# A ThiS surface and an antibody Fv: side-chain chemistry at a strand edge and a glycine tail

The sulfur carrier protein ThiS from Mucispirillum gives an antibody two unlike surfaces to hold. One is a patch of β-strand, mostly aliphatic but interrupted by acidic side chains, so a binder must fill greasy space and satisfy negative charge almost side by side. The other is a C-terminal tail rich in glycine, which has almost no side chains to grip and offers mainly its backbone.

Everything below, structures and binding effects alike, was computed, and laboratory measurements might disagree.

Target, ThiS: MNVKINGENHTFNDNITLENIIKELNITINSIVAEVNGQVITKEKFSNTVIKDNDVIELIKFVGGG

Starting Fv, VH then VL: VH: QVQLQESGPGLVKPSETLSLTCTVSGGPINTIHYYWGWIRQPPGKGLEWIGSILYGVPAYYNPSLKSRVTISVDTSKNQFSLKMNSMTAADTAVYYCARKSPVPVDLSGDHYEVYIEYWGQGTLVTVSS VL: QSALTQPPSVSGAPGQRVAISCTGSSANIESIDYIHWYQQLPRTAPKLLIYGGSNRRSGVPDRFSGSQSGTSASLVITGLQPEDEADYFCQSYDSSVKANVFGTGTKVTVL

Predicted starting complex, target first:
């Protein structure tokens, strides 16, 4: 299936979770906030959020200060 | 256009807790794209950043105030709030809520470029016995 | 401890040029990022003028300009107008103390 992550196209197996996408991209989960189709997904929901074809994912890394 | 409006008491007794609310209109606060901040200004003096919050992340606080400040979000009312414990006369100031410029959508973690884009009108809080 | 230092005041006649410095201490030269500038008219909230060292916010007149080199920045007002009489604050993020910091403020007086 095709998904857009931070404006770029990616392909993954069907029924992948947001948590597994983050892991496949080699991103540190503890430092990430996410939106899927404009909806904020909290960290505790990453493993239960199944990504669908043509979903739009925005990932922002945060560090101290803002 | 996003608009910000502070609300809360104008007078607080020493040692009590200040509670202010910022009502946001023209855009949602449950987004990862913006920091929401509190800034204060004692009369005739300079500006002091109190803290900022990005939805989904614990708030960041000025280290000089961190022990007595809490910033929180109420998504059902599209509001964010400031609580400051143990108020003293030195805390008398105009309190502003604010929205910062968009956070870059990337994995760099460079949020240091964001600036204060919108300010509320401010609310004077006087601490008096 | 970090601070952004500004002159307490500057003045000029209408039509003249004034400059406001914003200087970080040598202790924080590597920890200060982009400097932003805010105008505060009397009895009003601050408003953004310049961001990212030199970018004017939409609607800010061309007579306002900013520059930055490292932890030193300057706000220049050319063709000074009576309505430019205000307080001006610079601001940045200081990673050494993990805080947003404001400059000490500069009052601009139009003679």
């Amino acid at each position: 299936m095709n998904v857009k992550i931070n404006g770029e196209n990616h392909t993954f197996n069907d029924n992948i979770t947001l948590e597994n996408i983050i892991k496949e991209l080699n991103i540190t989960i503890n430092s990430i906030v996410a939106e899927v189709n404009g909806q904020v997904i909290t960290k505790e929901k990453f493993s239960n959020t199944v990504i669908k074809d043509n979903d739009v994912i925005e990932l922002i890394k945060f560090v101290g200060g803002g | 256009q996003v608009q910000l409006q502070e609300s809360g008491p104008g007078l607080v007794k020493p040692s009590e807790t200040l509670s202010l609310t910022c009502t946001v209109s023209g855009g949602p606060i449950n987004t990862i794209h913006y920091y929401w901040g509190w800034i204060r200004q004692p009369p005739g003096k300079g500006l002091e950043w109190i803290g900022s919050i990005l939805y989904g992340v614990p708030a960041y606080y000025n280290p000089s105030l961190k022990s007595r400040v809490t910033i929180s979000v109420d998504t059902s009312k599209n509001q964010f709030s400031l609580k400051m414990n143990s108020m003293t006369a030195a805390d008398t100031a105009v309190y502003y809520c604010a929205r910062k410029s968009p956070v870059p959508v990337d994995l760099s973690g460079d949020h240091y470029e964001v600036y204060i884009e919108y300010w509320g009108q401010g609310t004077l809080v006087t601490v008096s016995s | 401890q970090s601070a952004l230092t500004q002159p307490p005041s500057v003045s000029g006649a209408p039509g003249q040029r004034v400059a406001i410095s914003c200087t970080g201490s040598s202790a924080n030269i590597e920890s200060i990022d982009y400097i932003h500038w805010y105008q505060q008219l009397p009895r009003t909230a601050p408003k953004l003028l310049i961001y990212g060292g030199s970018n004017r916010r939409s609607g800010v007149p061309d007579r306002f300009s900013g520059s930055q080199s490292g932890t030193s920045a300057s706000l220049v007002i050319t063709g000074l107008q009576p309505e430019d009489e205000a307080d001006y604050f610079c601001q940045s993020y200081d990673s050494s103390v993990k805080a947003n910091v404001f400059g000490t403020g500069t009052k601009v007086t139009v003679l």

Numbering runs sequentially along each chain as shown and does not follow an antibody numbering scheme. On the target, the strand patch includes Val33, Ala34, Glu35, Glu58 and Ile60, and the tail runs from Gly64 to Gly66. Each candidate was compared with the baseline, the best design up to that point.

## 1. VH p.Ile32Val/p.Val105Gln

Two VH mutations came together. Ile32, in CDR-H1, lay across target Val33, Ala34, Glu35, Val40 and Ile60, and its backbone hydrogen-bonded to Glu35. Val105, in CDR-H3, touched target Asn6, Glu58 and Ile60. The pair was predicted to impair binding, so the baseline stayed as it was. Val32 no longer reached Ala34, and Gln105 kept only Ile60. Hydrogen bonds from VH Thr31 to Glu35 and from VH His33 to Glu58 also disappeared. Both changes probably weakened the hydrophobic contact, but their shares cannot be separated.

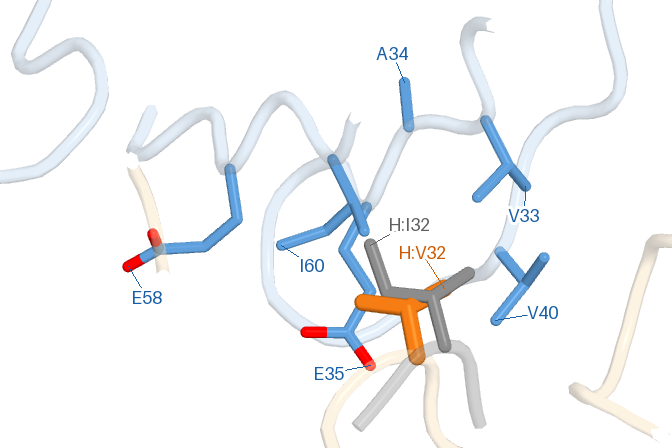
Close-up of VH p.Ile32Val, old side chain gray and new one orange, with target Val33, Ala34, Glu35, Val40, Glu58 and Ile60 in blue. These views use one predicted model apiece and draw its polar contacts as dashes; the description keeps to bonds found in a majority of the models.

## 2. VH p.Val57Ala

Val57, in CDR-H2, rested on target Phe62. This mutation kept the side chain nonpolar but made it smaller. Predicted affinity increased, and Ala57 entered the baseline. Alanine still touched Phe62, now joined there by VH Pro58, while VH Ile32 gained contact with Glu58. A smaller side chain may have let its neighbors settle closer to the target.

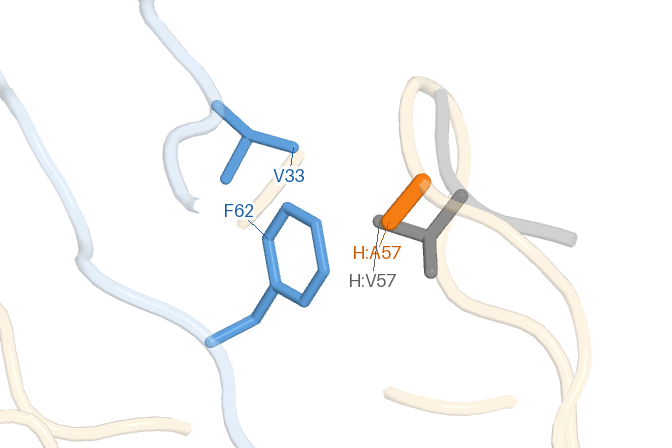
Close-up of VH p.Val57Ala with target Val33 and Phe62.

## 3. VH p.Ala57Pro/p.Asp110Gly

The next candidate changed Ala57, which sat against target Phe62, and Asp110, a CDR-H3 residue with no lasting target contact. Together the mutations were predicted to impair binding, and neither was kept. The Fv shifted on the target. Pro57 lost Phe62, and VH His33 lost its hydrogen bond to Glu35, although the backbone of Gly110 gained one with the backbone of Lys61. Proline's rigidity may have suited this loop poorly, but the paired change leaves that unproven.

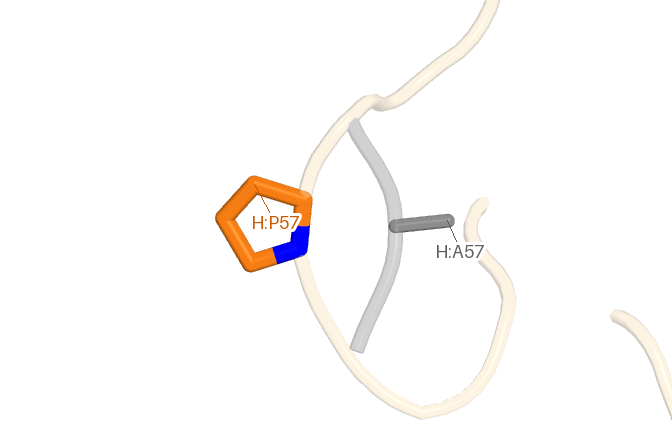
Close-up of VH p.Ala57Pro, with the old binder laid onto the new pose; no target residue is close enough to be drawn.

## 4. VL p.Asn100Gln

In CDR-L3, the Asn100 side chain hydrogen-bonded to the backbone of target Gly65. Glutamine has the same amide on a longer arm. The mutation was predicted to be tolerated, with no real change in affinity, and the baseline kept asparagine. Gln100 made the same hydrogen bond, while neighboring VL Tyr93 lost its contacts with Gly64. The shared amide chemistry probably explains why the two were nearly interchangeable.

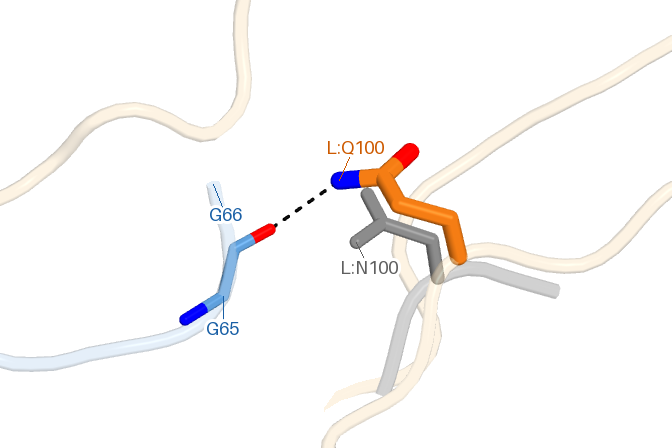
Close-up of VL p.Asn100Gln with target Gly65 and Gly66.

## 5. VH p.Tyr112Ser

Tyr112, in CDR-H3, was a large aromatic residue with no lasting contact to the target. Serine removed most of that bulk. The mutation was predicted to improve binding and was carried forward. Ser112 itself only grazed Gly65, but the side chain of VH Tyr60 gained a hydrogen bond to the backbone of Gly64. Relief of crowding near the tail is possible, though the contacts explain the gain only in part.

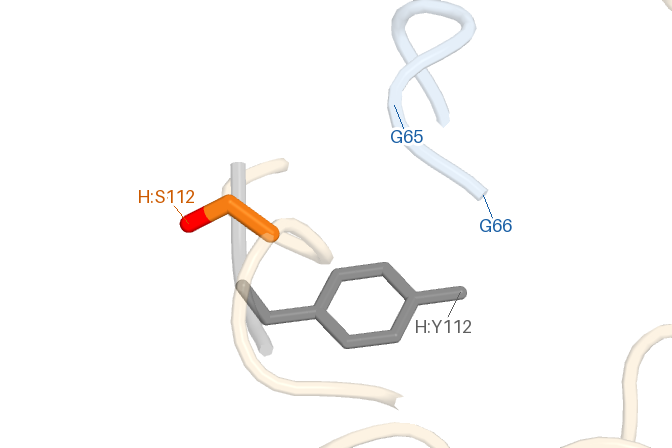
Close-up of VH p.Tyr112Ser with target Gly65 and Gly66.

## 6. VH p.Tyr60Lys

Tyr60, in CDR-H2, lay against target Gly64 and hydrogen-bonded to its backbone. Lysine exchanged the aromatic ring for a flexible, positively charged chain. Predicted affinity was essentially unchanged, and the baseline retained tyrosine. Lys60 hydrogen-bonded to the backbone of Gly65 instead, and VH Val114 picked up contact with Gly66. Either side chain could apparently meet the tail's need for a polar partner.

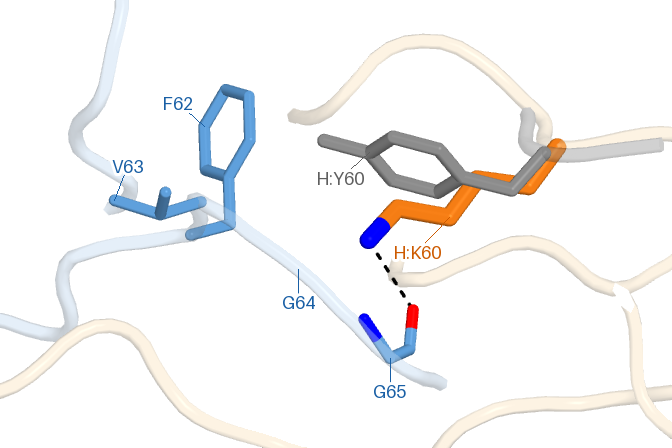
Close-up of VH p.Tyr60Lys with target Phe62, Val63, Gly64 and Gly65.

## 7. VH p.Ala57Glu

Here the small Ala57, still resting on target Phe62, became a longer, acidic glutamate with Lys43 of the target within possible reach. Even so, the mutation was predicted to impair binding, and alanine stayed. Glu57 did form a salt bridge with Lys43 and touched Val33 and Phe62. In exchange, VH Pro58 left Phe62, and VH Tyr60 lost its hydrogen bond to Gly64. Placing a charge beside hydrophobic residues may have cost more than the salt bridge returned.

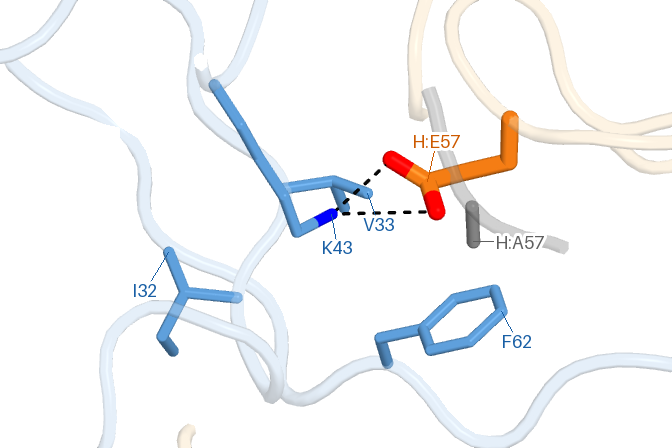
Close-up of VH p.Ala57Glu with target Ile32, Val33, Lys43 and Phe62.

## 8. VH p.Leu107Gly

Leu107, in CDR-H3, pressed its aliphatic side chain against target Ile27 and Leu59. Glycine took that side chain away. The mutation was predicted to be severely damaging and was dropped. Gly107 merely skimmed Lys61, and VH Val105 lost its contacts with Asn6 and Glu58. The likeliest reason is the loss of hydrophobic bulk between two greasy target residues.

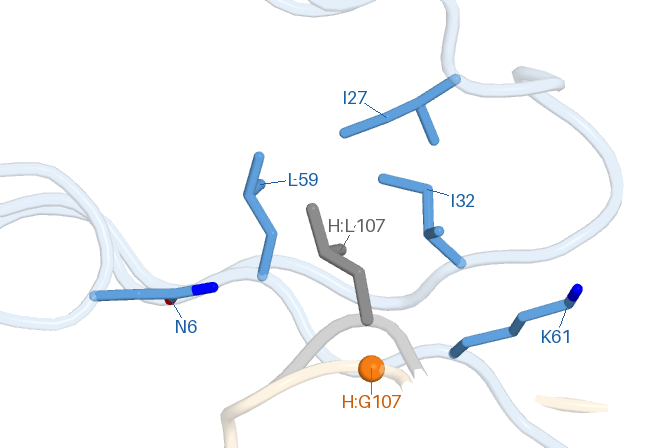
Close-up of VH p.Leu107Gly with target Asn6, Ile27, Ile32, Leu59 and Lys61.

## 9. VL p.Tyr93Ser

Tyr93, in CDR-L3, lay against target Gly65. Serine gave up the aromatic ring but kept a hydroxyl. The mutation was predicted to be tolerated, leaving affinity about level, and tyrosine remained in the baseline. Ser93 had only marginal contact with Gly65, while VL Lys98 moved onto Gly64 and VH Tyr60 lost its hydrogen bond there. The tyrosine's contact was probably worth little in this setting.

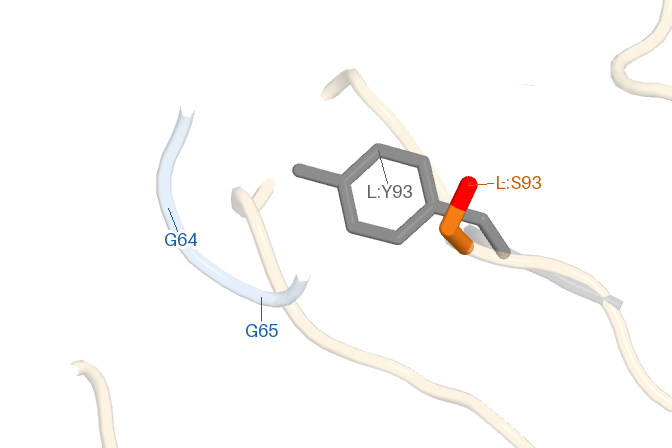
Close-up of VL p.Tyr93Ser with target Gly64 and Gly65.

## 10. VH p.Ile32Leu

Ile32 now covered target Val33, Ala34, Glu35, Val40, Glu58 and Ile60, with its backbone bonded to Glu35. Leucine has the same number of carbons, branched differently. Predicted affinity decreased sharply, and isoleucine stayed. Leu32 lost Val40, Glu58 and the backbone hydrogen bond, while VH Thr31 and His33 lost theirs to Glu35. With hydrophobicity nearly matched, side-chain shape is the probable culprit.

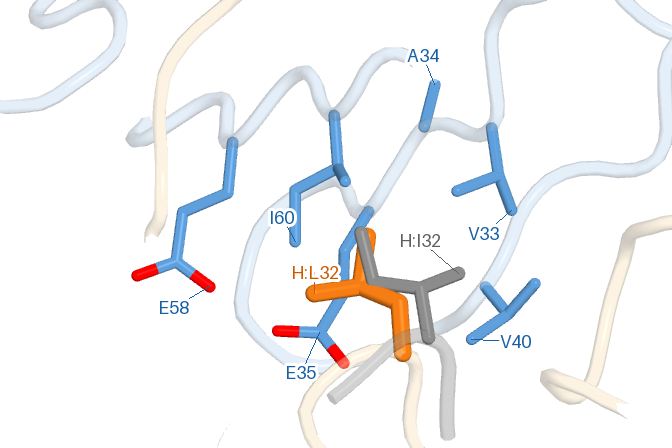
Close-up of VH p.Ile32Leu with target Val33, Ala34, Glu35, Val40, Glu58 and Ile60.

## 11. VH p.Ile32Thr

At the same position, with the same starting contacts, threonine offered a smaller side chain bearing a hydroxyl near Glu35. This too was predicted to impair binding, though less severely than leucine, and the baseline did not change. Thr32 kept the backbone hydrogen bond to Glu35 and added one from its side chain, but lost Ala34, Glu58 and Ile60. The extra polar contact probably could not repay the lost hydrophobic cover.

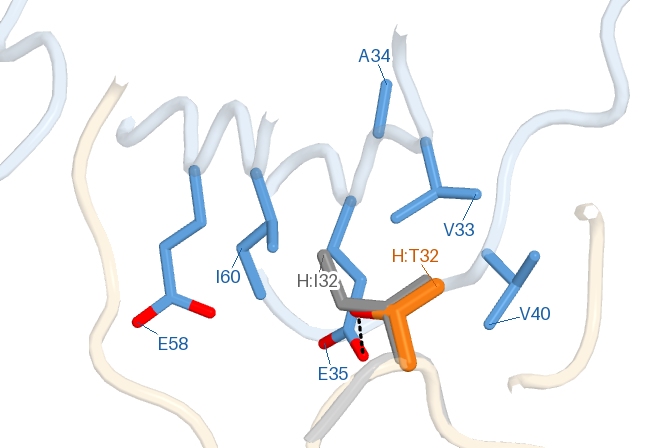
Close-up of VH p.Ile32Thr with target Val33, Ala34, Glu35, Val40, Glu58 and Ile60.

## 12. VH p.Ile32Val

Valine, seen earlier only alongside a second mutation, was now tested alone in place of Ile32 and its broad strand contact. It shortens the side chain by one carbon and stays nonpolar. The mutation was predicted to be strongly damaging, so isoleucine was retained. Val32 kept its backbone hydrogen bond to Glu35 but lost Ala34 and Glu58. Reduced hydrophobic bulk is a reasonable explanation, although the contacts do not show why valine fared worse than threonine.

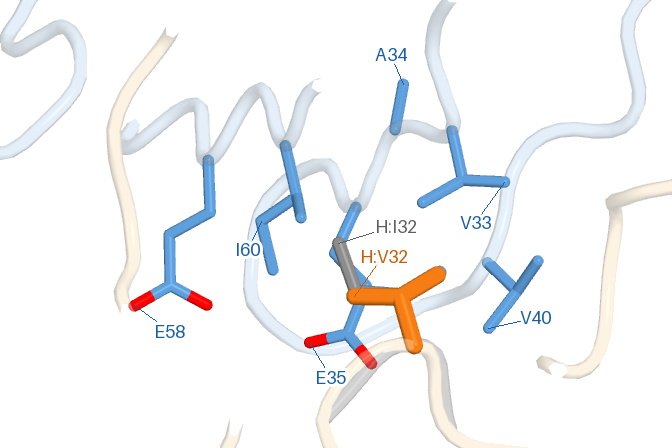
Close-up of VH p.Ile32Val with target Val33, Ala34, Glu35, Val40, Glu58 and Ile60.

## 13. VH p.Gly109Arg

Gly109, in CDR-H3, passed close to target Lys61 and Val63 with only slight contact. Arginine introduced a long, positively charged side chain. The mutation was predicted to impair binding and was not adopted. Arg109 gained no firm contact, the backbone pairing of VH Asp106 with Lys61 broke, and VH His111 left Phe62. There was probably little room for so large a side chain, and its charge may also have been unwelcome near Lys61.

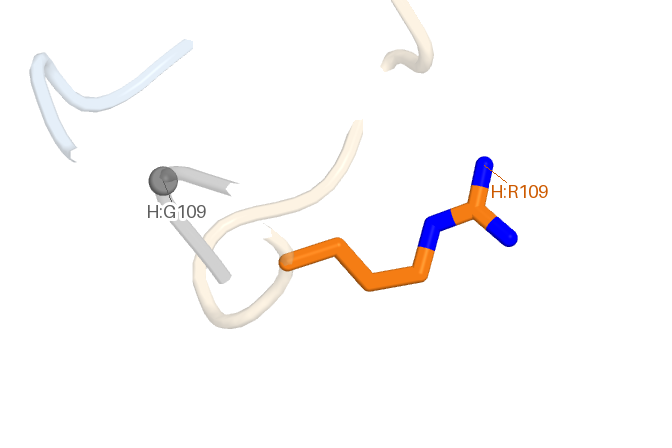
Close-up of VH p.Gly109Arg, with the old binder laid onto the new pose; no target residue is close enough to be drawn.

## 14. VH p.His33Asn/p.Val105Thr

His33, in CDR-H1, hydrogen-bonded to both Glu35 and Glu58 of the target, and Val105 touched Asn6, Glu58 and Ile60. Both were replaced at once. Predicted affinity fell steeply, and neither mutation was kept. Asn33 made no lasting contact. Thr105 held on to Asn6, adding a backbone hydrogen bond, but lost Glu58 and Ile60. Losing the histidine's links to two acids may have mattered most, yet the pair does not isolate it.

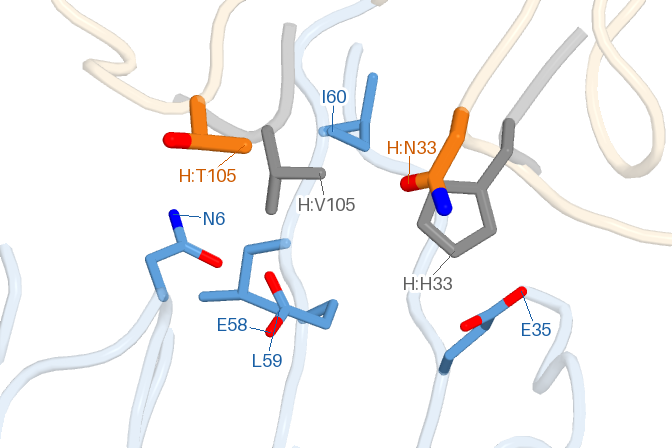
Close-up of VH p.His33Asn and p.Val105Thr with target Asn6, Glu35, Glu58, Leu59 and Ile60.

## 15. VH p.Thr31Asn/p.Leu107Thr

Thr31, in CDR-H1, hydrogen-bonded to target Glu35, while Leu107 filled the space by Ile27 and Leu59. The candidate replaced both with polar residues. It was predicted to be highly damaging, and the baseline held. Asn31 lost the hydrogen bond, and the bonds from VH Ile32 and His33 to Glu35 went too. Thr107 still touched Ile27 and Leu59 and added target Ile32. A polar group in that greasy setting may have hurt, but the two effects remain entangled.

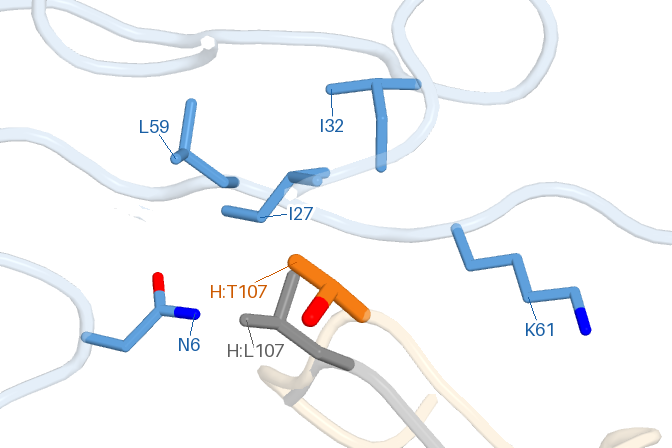
Close-up of VH p.Leu107Thr with target Asn6, Ile27, Ile32, Leu59 and Lys61.

## 16. VH p.Asn30Phe

Asn30, in CDR-H1, sat at the margin, only brushing target Val40. Phenylalanine put a large hydrophobic ring there. The model predicted no meaningful change in affinity, and asparagine stayed. Phe30 did settle against Val40, but VH Ile32 lost Glu58, and VH Tyr60 exchanged its Gly64 contacts for hydrogen bonds to the backbones of Phe62 and Val63. The added hydrophobic contact was probably offset by these rearrangements.

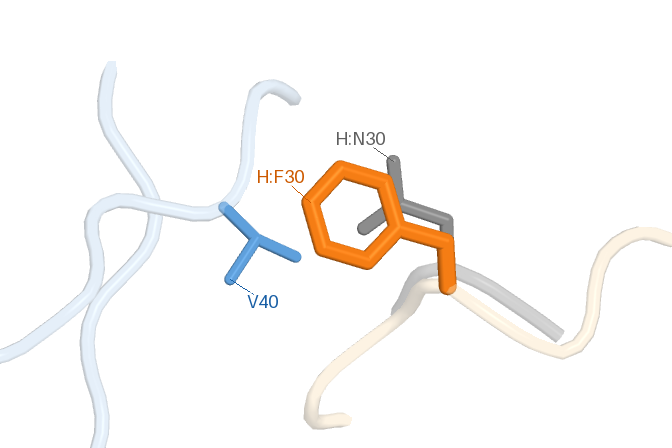
Close-up of VH p.Asn30Phe with target Val40.

## 17. VH p.Tyr55Leu/VL p.Tyr93Trp

This candidate changed both chains. VH Tyr55, in CDR-H2, lay on target Val40, and VL Tyr93 lay on Gly65. Together the mutations were predicted to be advantageous, and both were carried forward. Leu55 kept Val40. Trp93 covered Gly65 and Gly66 and hydrogen-bonded to the backbone of Gly64, while VH Ser52 lost its hydrogen bond to Gly66. Tryptophan's larger aromatic surface may have suited the bare tail, but the gain belongs to the pair.

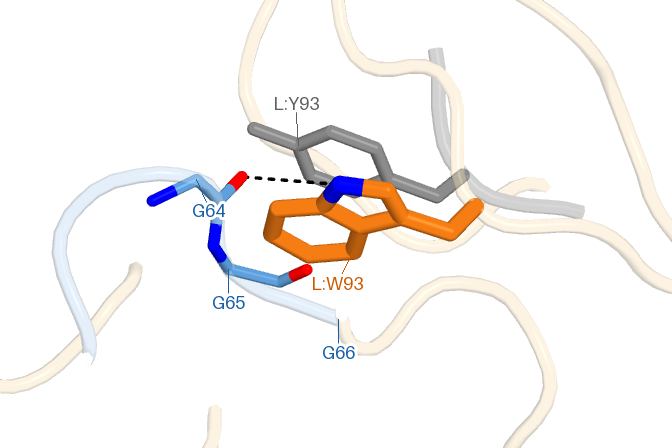
Close-up of VL p.Tyr93Trp with target Gly64, Gly65 and Gly66.

## The resulting design

The best design overall was this last one, carrying VH p.Val57Ala, p.Tyr112Ser and p.Tyr55Leu with VL p.Tyr93Trp. Its predicted affinity was far above that of the starting Fv, and the model was confident in its interface.

Final Fv, VH then VL: VH: QVQLQESGPGLVKPSETLSLTCTVSGGPINTIHYYWGWIRQPPGKGLEWIGSILLGAPAYYNPSLKSRVTISVDTSKNQFSLKMNSMTAADTAVYYCARKSPVPVDLSGDHSEVYIEYWGQGTLVTVSS VL: QSALTQPPSVSGAPGQRVAISCTGSSANIESIDYIHWYQQLPRTAPKLLIYGGSNRRSGVPDRFSGSQSGTSASLVITGLQPEDEADYFCQSWDSSVKANVFGTGTKVTVL

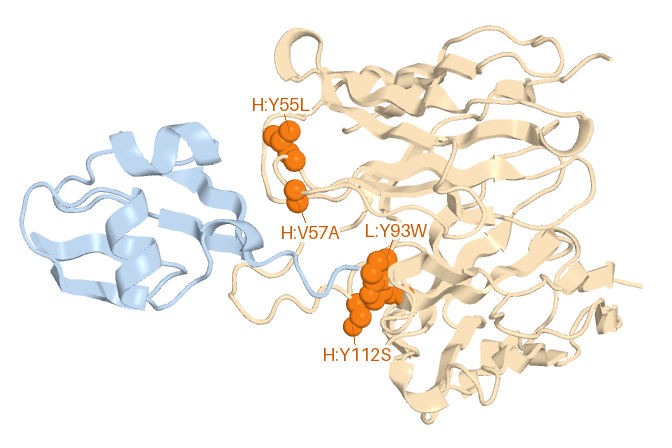
The whole final complex, target pale blue and binder pale orange, with the side chains that differ from the start as orange spheres.

## What this target wants from a binder

The predictions favored a precise hydrophobic fit on the strand patch. VH32 called for isoleucine: valine, leucine and threonine all lost ground. VH107 needed aliphatic bulk, since glycine was severely damaging; threonine also failed, though only beside a second mutation. VH105 appeared to prefer valine, but its polar replacements were never tested alone.

Around Glu35 and Glu58, the predictions favored keeping the hydrogen bonds from VH Thr31 and His33, with the caution that both residues were changed only in pairs. Beside Phe62, VH57 favored small, nonpolar alanine. Glutamate was worse despite its salt bridge, and proline fared poorly in a pair.

The glycine tail accepted more variety. Tyrosine or lysine served at VH60, and asparagine or glutamine at VL100, all of them able to hydrogen-bond to backbone. At VL93 serine was tolerated, while tryptophan appeared in a favorable pair with VH Leu55. Serine was preferred to tyrosine at VH112, and glycine to arginine at VH109.

The predictions therefore advise against trimming or reshaping the hydrophobic core of the interface, trading its contacts for a single new polar one, or forcing bulk into the tight part of CDR-H3.